# Side-chain changes in a minibinder against a PaaI family thioesterase

The surface covered by the binder runs from a helix near the N-terminus of the target, across a second helical stretch and its neighbouring loops, to a C-terminal tail rich in proline and alanine. The target was a PaaI family thioesterase from Burkholderiales, and the binder was a helical miniprotein of 92 residues. All structures and binding outcomes described here came from computation, and none was measured.

Target sequence: MTPITPTTAAPASDTPLNRYLPPGPMLDTLGGAQVLSIDPEAGVVRVAFTARPEFCHTNGTIVQGGFVTAWLDFAMAFATMNRTGGASNVATLEIKVSFFERVGPGQVVVEGRVRRLGKRVAFLEASLFTEGDRLAATATSTAMLVPLQPPAAPA

Starting binder sequence: SDLSKSDLKELLKLIKSQIKVTEKRVKDAEDDGDEEEAKRLKRLLEPLKGYREQLEKAIAIKINPALAEKLIVDMPAVERFMAYIDSGAANN

Co-folded model of the target and the binder:
Amino acid sequence: MTPITPTTAAPASDTPLNRYLPPGPMLDTLGGAQVLSIDPEAGVVRVAFTARPEFCHTNGTIVQGGFVTAWLDFAMAFATMNRTGGASNVATLEIKVSFFERVGPGQVVVEGRVRRLGKRVAFLEASLFTEGDRLAATATSTAMLVPLQPPAAPA
Amino acid sequence: SDLSKSDLKELLKLIKSQIKVTEKRVKDAEDDGDEEEAKRLKRLLEPLKGYREQLEKAIAIKINPALAEKLIVDMPAVERFMAYIDSGAANN
């Protein structure tokens, strides 16, 4: 796979793509999310999170692995929701995370990708990058696709 | 919260991509003989195409503001639909 060169600077807060991810208590608790890109046809998304010191152990310096896992899982689900156009919800069945480097406070960029989309099951992957485009963790996941009833069209 | 013309075009590109993906999935379901899945996916195309039209109207008004007297735009409905599409990821 060709490496992607993620931005090392914080994304602009006014990007219109953030409207596709409205704020809510869960994402606020995870440090907020800023959408960097959405490619439904490729099934790929990129999302930035802010790792706050209260997510960290070791005197606020090392992000607890559960937050890293939550960020990776979110990106995979977000990719799937966009790849299916809201036709299916995502219920994670299994997630495996490989931790390569410690993550500190600051911005992280997570790329979520649909590797394979079946009728009822999706196979997903994600990569988490820290400052300097360093790959700090990856995940794979298997998720169930739960069909949804789309909302009514605007008048 | 007022979106620029270039912001609206970026959103329109995304909506068009969502339509293309959904049309392909409808075709695949039809080719597989899965009428229930095809019907379900077709129900999504109507709102997506409606939101495309709202974005197109909003862009037209940015180009020619006089059109605001003739075009009715419901951007909150587009924003609610896009939030609905992603709601599962936020709740997962």
């Amino acid at each position: 796979m060709t490496p992607i060169t993620p931005t090392t600077a914080a994304p602009a807060s006014d990007t219109p793509l953030n409207r596709y991810l409205p704020p809510g208590p869960m994402l606020d608790t995870l440090g907020g999310a800023q959408v960097l890109s959405i490619d439904p046809e490729a099934g790929v998304v990129r999302v930035a999170f802010t790792a706050r010191p209260e997510f960290c152990h070791t005197n606020g310096t090392i992000v607890q692995g559960g937050f890293v896992t939550a960020w990776l899982d979110f990106a995979m689900a977000f990719a799937t929701m966009n790849r299916t156009g809201g036709a299916s919800n995502v219920a994670t069945l299994e997630i495996k995370v490989s931790f390569f480097e410690r993550v500190g406070p600051g911005q992280v960029v997570v790329e979520g990708r649909v590797r394979r989309l079946g009728k009822r099951v999706a196979f997903l992957e994600a990569s988490l990058f820290t400052e300097g485009d360093r790959l700090a963790a990856t995940a794979t996941s298997t998720a169930m696709l739960v069909p949804l009833q789309p909302p009514a069209a605007p008048a | 919260s007022d979106l620029s013309k270039s912001d609206l075009k970026e959103l329109l590109k995304l909506i068009k991509s969502q339509i293309k993906v959904t049309e392909k999935r409808v075709k695949d379901a039809e080719d597989d003989g899965d009428e229930e899945e095809a019907k379900r996916l077709k129900r999504l195309l109507e709102p997506l195409k409606g939101y495309r039209e709202q974005l197109e109207k909003a862009i037209a008004i940015k180009i020619n503001p006089a059109l605001a007297e003739k075009l009715i735009v419901d951007m909150p409905a587009v924003e609610r639909f896009m939030a609905y599409i992603d709601s599962g990821a936020a709740n997962n």

Each step altered the binder and was compared with the parent sequence, meaning the best design up to that point.

## Helix 4 and the start of helix 1

The first step changed Ser87 to Gly in helix 4 and was predicted to boost binding. The serine had made no steady contact, and the glycine only grazed the target's Pro22. Nearby, binder Tyr84 gained packing against the target's Met81 and a hydrogen bond to the backbone of Gly86. Binder Glu79 traded its salt bridge with the target's Arg19 for packing on Tyr20, and binder Phe81 left the target's Pro151. The benefit may therefore have been indirect, arising from how the helix settled. Gly87 was carried forward.

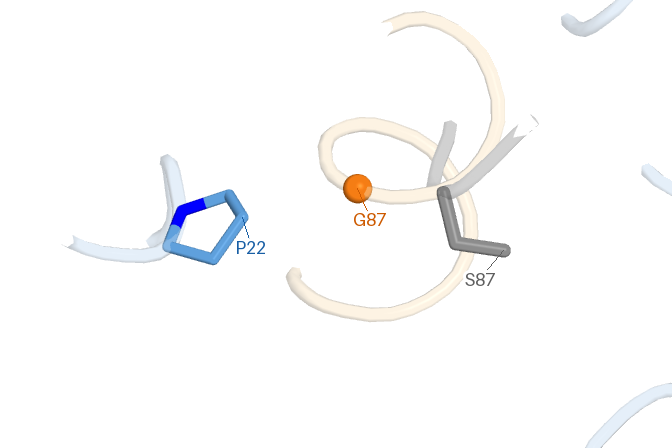
Ser87 to Gly beside the target's Pro22, with the old side chain in gray, the new one in orange and target residues in blue. Each close-up shows one of several predicted models, with close polar atoms joined by dashes; the text follows the consensus of the predictions, so the two can differ.

Changing Tyr84 to Arg, in the same helix, was expected to reduce affinity sharply. The tyrosine had lain against the target's Met81, Gly86 and the stretch from Leu148 to Pro151, while hydrogen bonding to the Gly86 backbone. With arginine, no bound arrangement could be modelled reliably. A flexible, charged side chain was probably a poor substitute for a flat ring on this largely nonpolar surface, and Tyr84 stayed.

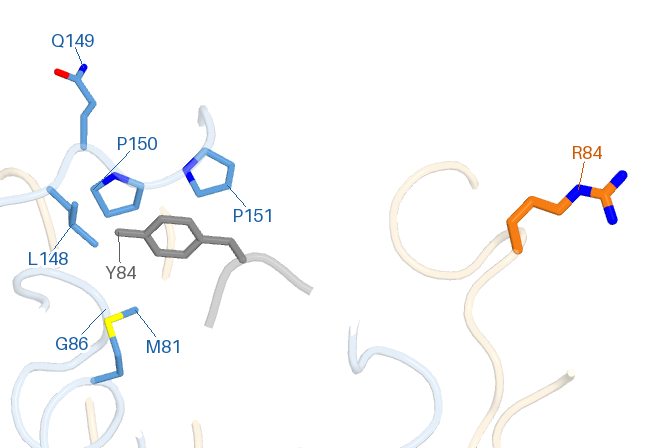
Tyr84 to Arg, laid onto the parent's pose, with the target's Met81, Gly86 and Leu148 to Pro151.

The next step, Gly87 to Ala, was predicted to diminish binding greatly. Glycine had only brushed the target's Pro22, yet the alanine variant had no dependable placement on the target. Simple crowding was an incomplete explanation, because the larger serine had been accommodated in the starting design. The contacts did not account for so large an effect, and glycine was retained.

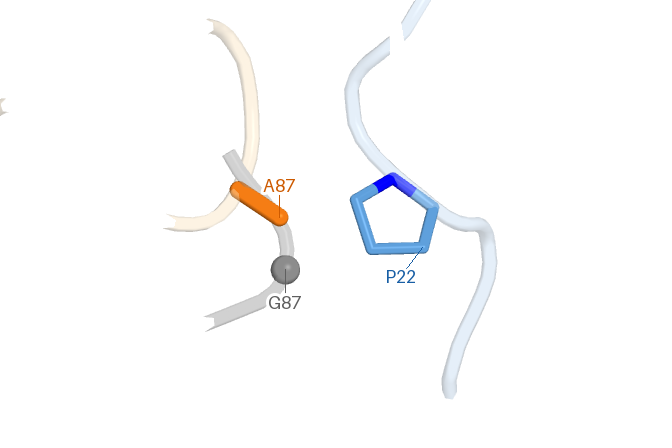
Gly87 to Ala, laid onto the parent's pose, near the target's Pro22.

In helix 1, Asp7 to Tyr brought a large expected reduction in affinity. The aspartate had rested on the target's Pro16, whereas the tyrosine variant could not be positioned with confidence. Aromatic rings often pack well on proline, but this edge of the site may have lacked room for one. The parent sequence kept Asp7.

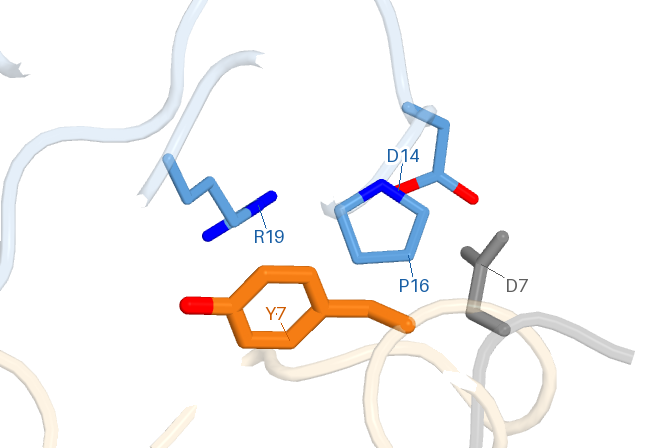
Asp7 to Tyr, with the target's Asp14, Pro16 and Arg19.

Back in helix 4, Tyr84 to Phe was predicted to diminish binding, although less severely than arginine had. Phenylalanine preserved the ring that had packed between the target's Met81 and Pro151, but lacked the hydroxyl, the likely partner of the target's Gly86 backbone. The modelled complex was again uncertain. Taken together, the two replacements suggested that both ring and hydroxyl mattered, and the tyrosine remained.

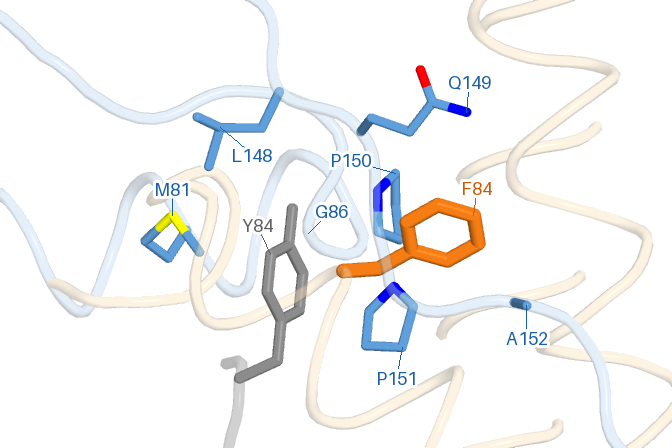
Tyr84 to Phe, laid onto the parent's pose, with the target's Met81, Gly86 and Leu148 to Ala152.

## Helix 2 and the binder's C-terminal end

One step combined Gly50 to Ala in helix 2 with Asp86 to Phe in helix 4, and the pair was expected to enhance affinity. Ala50 packed on the target's Pro154, which glycine had scarcely reached. Asp86 had lain against the target's Tyr20 and Leu21, while Phe86 met Leu17 as the binder shifted its position. Binder Gln18 moved its hydrogen bonding to the backbone of the target's Asn82 and Gly85, and binder Arg40 gained a hydrogen bond to the target's Leu148 backbone.

Replacing a charge with a ring plausibly suited this hydrophobic patch, and alanine generally stabilises a helix better than glycine. Neither change was tested alone, so the gain could not be assigned to either. Both entered the parent sequence.

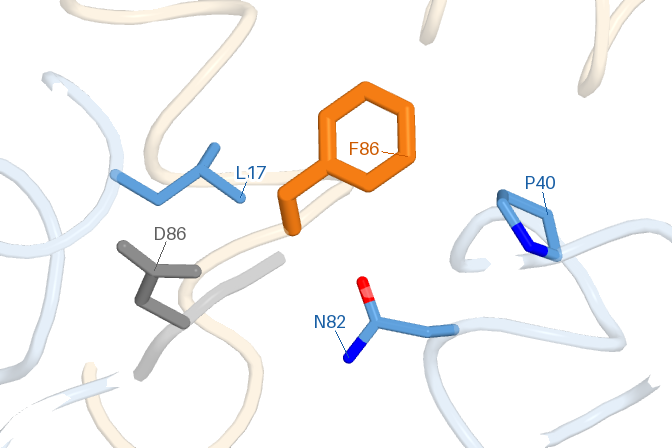
Asp86 to Phe, with the old binder laid onto the new pose and the target's Leu17, Pro40 and Asn82 shown.

Ala89 to Met, near the end of helix 4, left predicted binding about the same. Alanine had been in marginal contact with the target's Met81, and the longer methionine reached Phe74. Binder Tyr84 gained packing on the target's Gly86, but binder Arg40 lost its hydrogen bond to the target's Leu148 backbone. These effects may have cancelled, and the change was not adopted.

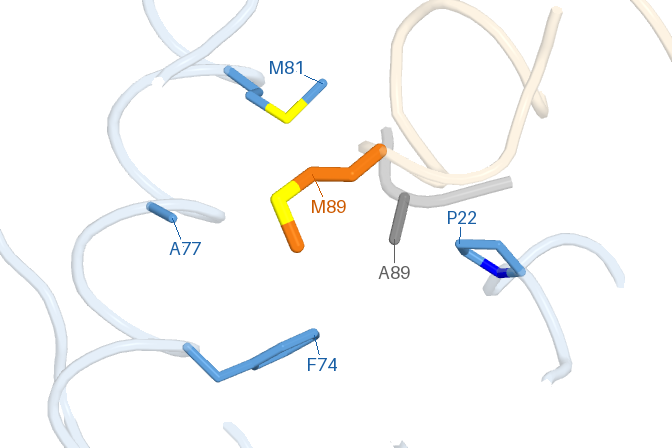
Ala89 to Met among the target's Pro22, Phe74, Ala77 and Met81.

At the binder's C-terminus, Asn92 to His made no appreciable difference to expected affinity. Asparagine had packed against and hydrogen bonded to the target's Asn89. Histidine lay on the target's Ala77 instead, and binder Ala89 gained contact with the target's Met81. A chain end is often mobile, which might explain why either arrangement served. Asn92 was kept.

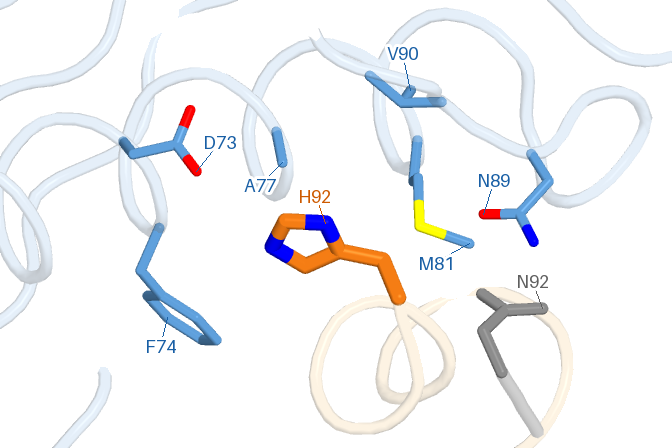
Asn92 to His, with the old binder laid onto the new pose, near the target's Asp73, Phe74, Ala77, Met81, Asn89 and Val90.

## The middle of helix 1 and the binder's N-terminus

Changing Gln18 to Tyr in helix 1 was predicted to boost binding by a large margin. Glutamine had hydrogen bonded to the backbone of the target's Asn82 and Gly85 and packed on Gly85. Tyrosine packed across the target's Pro40, Asn82 and Gly85 and still formed a hydrogen bond with Asn82. Its broad ring and polar tip appeared to suit a site that mixed nonpolar surface with polar groups.

Elsewhere, binder Glu10, Arg25 and Leu44 gained contacts with the target's Leu17, Ser88 and Ala87, respectively. Some helix 4 contacts were lost, including a hydrogen bond from binder Tyr84 to the target's Gln149 backbone. Tyr18 became part of the parent sequence.

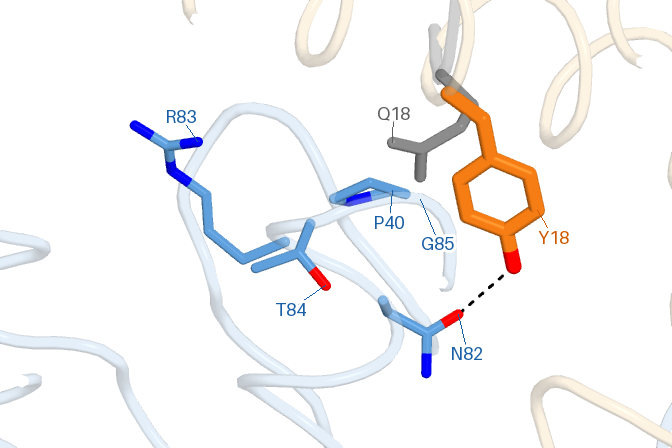
Gln18 to Tyr, with the target's Pro40 and Asn82 to Gly85.

When the following step changed Tyr18 to Leu, affinity was expected to fall steeply. Leucine still packed on the target's Pro40, Asn82 and Gly85 but could not supply the hydrogen bond to Asn82. Binder Arg25 switched from the target's Ser88 to the Thr84 backbone, and binder Glu10 and Ile85 lost their packing on the target's Leu17 and Met81. Touching the same residues was apparently not enough, and tyrosine was retained.

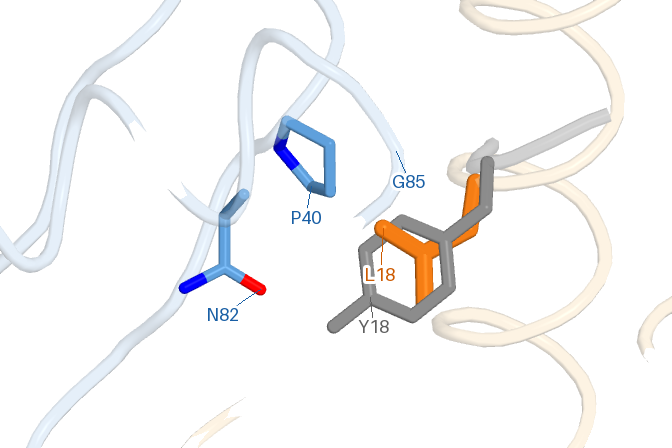
Tyr18 to Leu against the target's Pro40, Asn82 and Gly85.

Leu3 to Met, in the N-terminal loop, was predicted to leave binding essentially unchanged. Leucine had packed on the target's Arg19, and methionine moved to Pro16. Binder Val21 picked up the target's Arg83, while binder Leu11 lost the target's Tyr20. This looked like an even exchange between similar nonpolar side chains, and Leu3 stayed.

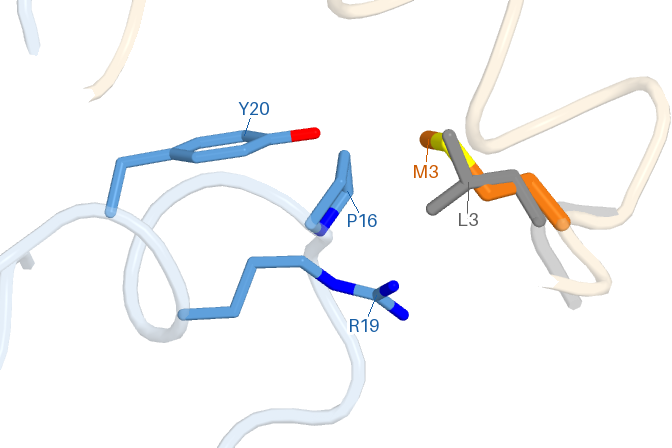
Leu3 to Met near the target's Pro16, Arg19 and Tyr20.

## The target's tail and the surfaces beside it

In helix 2, Tyr51 to Trp was expected to reduce affinity. Tyrosine had packed on the target's Pro154 and hydrogen bonded to the Ala152 backbone. Tryptophan covered Ala153 and Pro154 but lost that bond. Binder Tyr84 also lost its hold on the target's Gly86, and binder Arg25 its bond to the target's Ser88. New salt bridges from binder Asp32 and Asp34 to the target's Lys119 and Arg120 did not compensate. The bulkier ring may have disturbed the fit along the tail, and it was not carried forward.

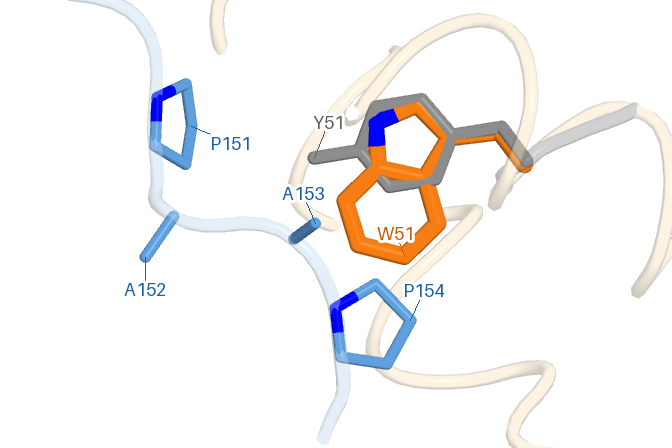
Tyr51 to Trp alongside the target's Pro151 to Pro154.

A further change in helix 1, Tyr18 to Ile, was predicted to diminish binding substantially. Isoleucine kept the target's Pro40 and Gly85 but lost both packing and hydrogen bonding with Asn82. As with leucine, binder Glu10, Arg25 and Ile85 lost their contacts with the target's Leu17, Ser88 and Met81. Since polar glutamine and both aliphatic residues had fared much worse than tyrosine, the site seemed to favor a ring and a hydrogen-bonding group together. Tyr18 remained.

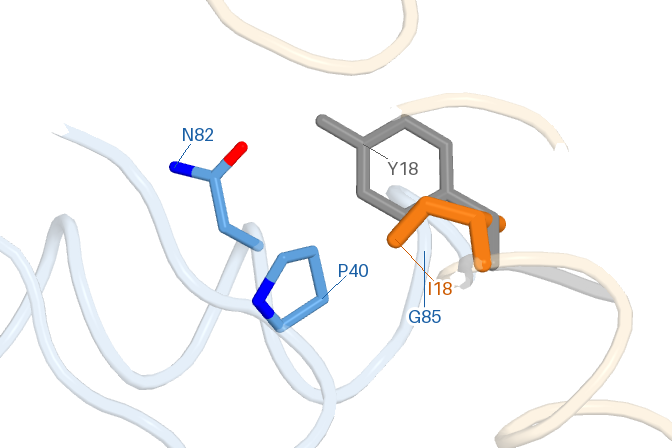
Tyr18 to Ile, with the target's Pro40, Asn82 and Gly85.

Expected affinity held steady when helix 2 was changed from Gln54 to Ile. Both side chains only skimmed the target's Pro154. Binder Pro47 and Val21 gained packing on the target's Ala152 and Arg83, while binder Tyr51 lost its bond to the target's Ala152 and binder Asp74 left the target's Pro154. Position 54 was probably too peripheral for added hydrophobicity to help, and glutamine was kept.

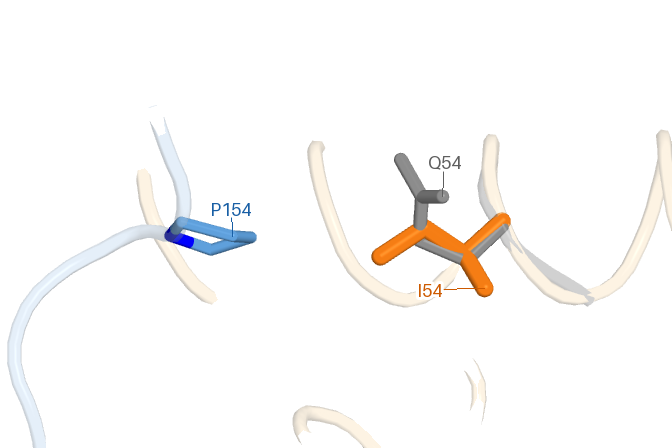
Gln54 to Ile near the target's Pro154.

Met82 to Leu, in helix 4, was neutral for predicted binding. Either residue packed on the target's Tyr20, suggesting that a medium-sized nonpolar side chain was sufficient. Binder Ile85 gained the target's Asn82, whereas binder Glu10 and Leu14 lost the target's Leu17. The parent sequence retained methionine.

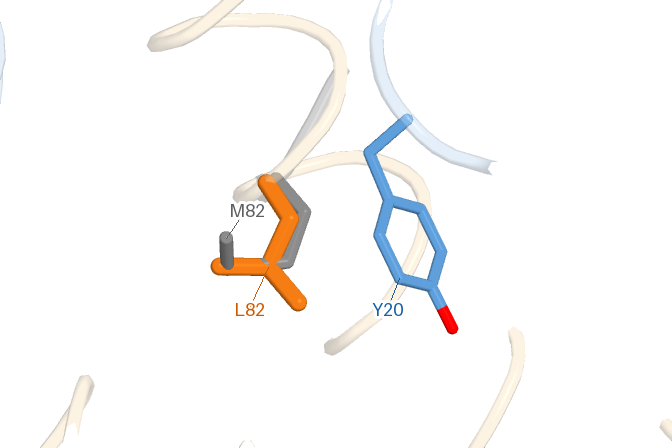
Met82 to Leu against the target's Tyr20.

Together, Glu10 to Leu in helix 1 and Arg40 to Val in helix 2 were expected to reduce affinity. Leu10 preserved packing on the target's Pro16 and Leu17 but gave up the glutamate's hydrogen bond to Thr15. Arg40 had packed on the target's Pro147 and hydrogen bonded to the backbone of Ala87 and Leu148, whereas the short valine made no lasting contact. Binder Leu14, Arg25 and Leu44 also lost contacts, although Tyr51, Phe81 and Tyr84 gained some along the target's tail. The missing hydrogen bonds were a plausible cause, but the two changes could not be separated. Neither was adopted.

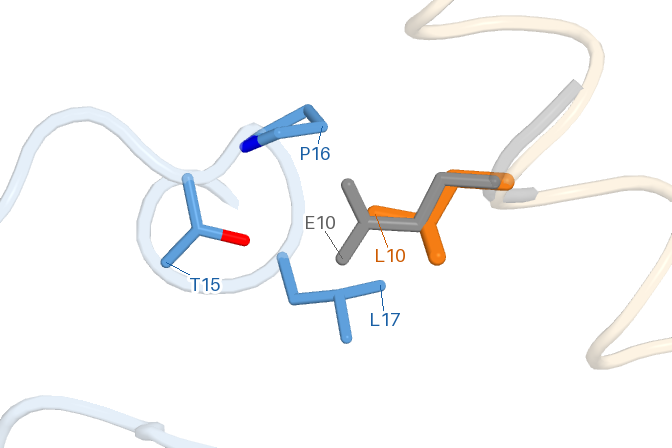
Glu10 to Leu, with the target's Thr15, Pro16 and Leu17.

## What the target wants from a binder

The best design overall carried four changes: Gln18 to Tyr, Gly50 to Ala, Asp86 to Phe and Ser87 to Gly. It was expected to have much higher affinity than the starting binder, and its interface was modelled with confidence.

Final binder sequence: SDLSKSDLKELLKLIKSYIKVTEKRVKDAEDDGDEEEAKRLKRLLEPLKAYREQLEKAIAIKINPALAEKLIVDMPAVERFMAYIFGGAANN

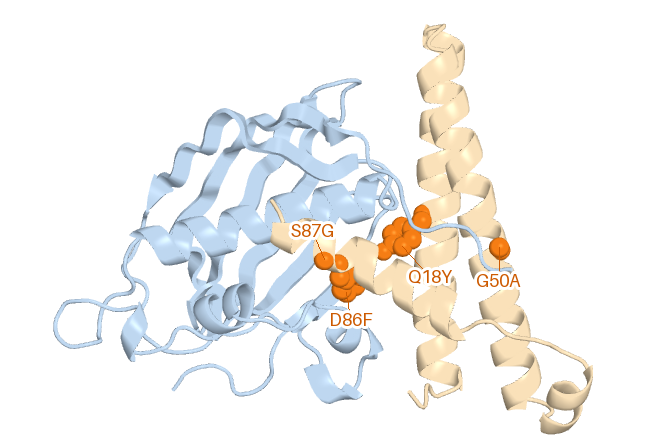
The whole final complex, with the target in pale blue, the binder in pale orange and side chains that differ from the start as orange spheres.

The predictions favored tyrosines that combined packing with a hydrogen bond. Binder Tyr18 did this at the target's Pro40 and Asn82, binder Tyr84 between the target's Gly86 and tail, and binder Tyr51 at the target's Ala152 and Pro154. They also favored glycine at binder position 87 and, as a pair, Ala50 with Phe86. In the final model, that phenylalanine sat among the target's Leu17, Tyr20, Leu21, Val35, Ile38 and Phe78, a patch suited to a large nonpolar group. Binder positions 3, 54, 82, 89 and 92 each tolerated the one alternative tried, without gain.

The changes to avoid, according to the predictions, were leucine or isoleucine at binder position 18, arginine or phenylalanine at 84, tryptophan at 51, alanine at 87 and tyrosine at 7. Replacing the polar Glu10 and Arg40 together with aliphatic residues was also disfavored. On this surface, the models favored broad packing that preserved hydrogen bonds, many of them to the target's exposed backbone.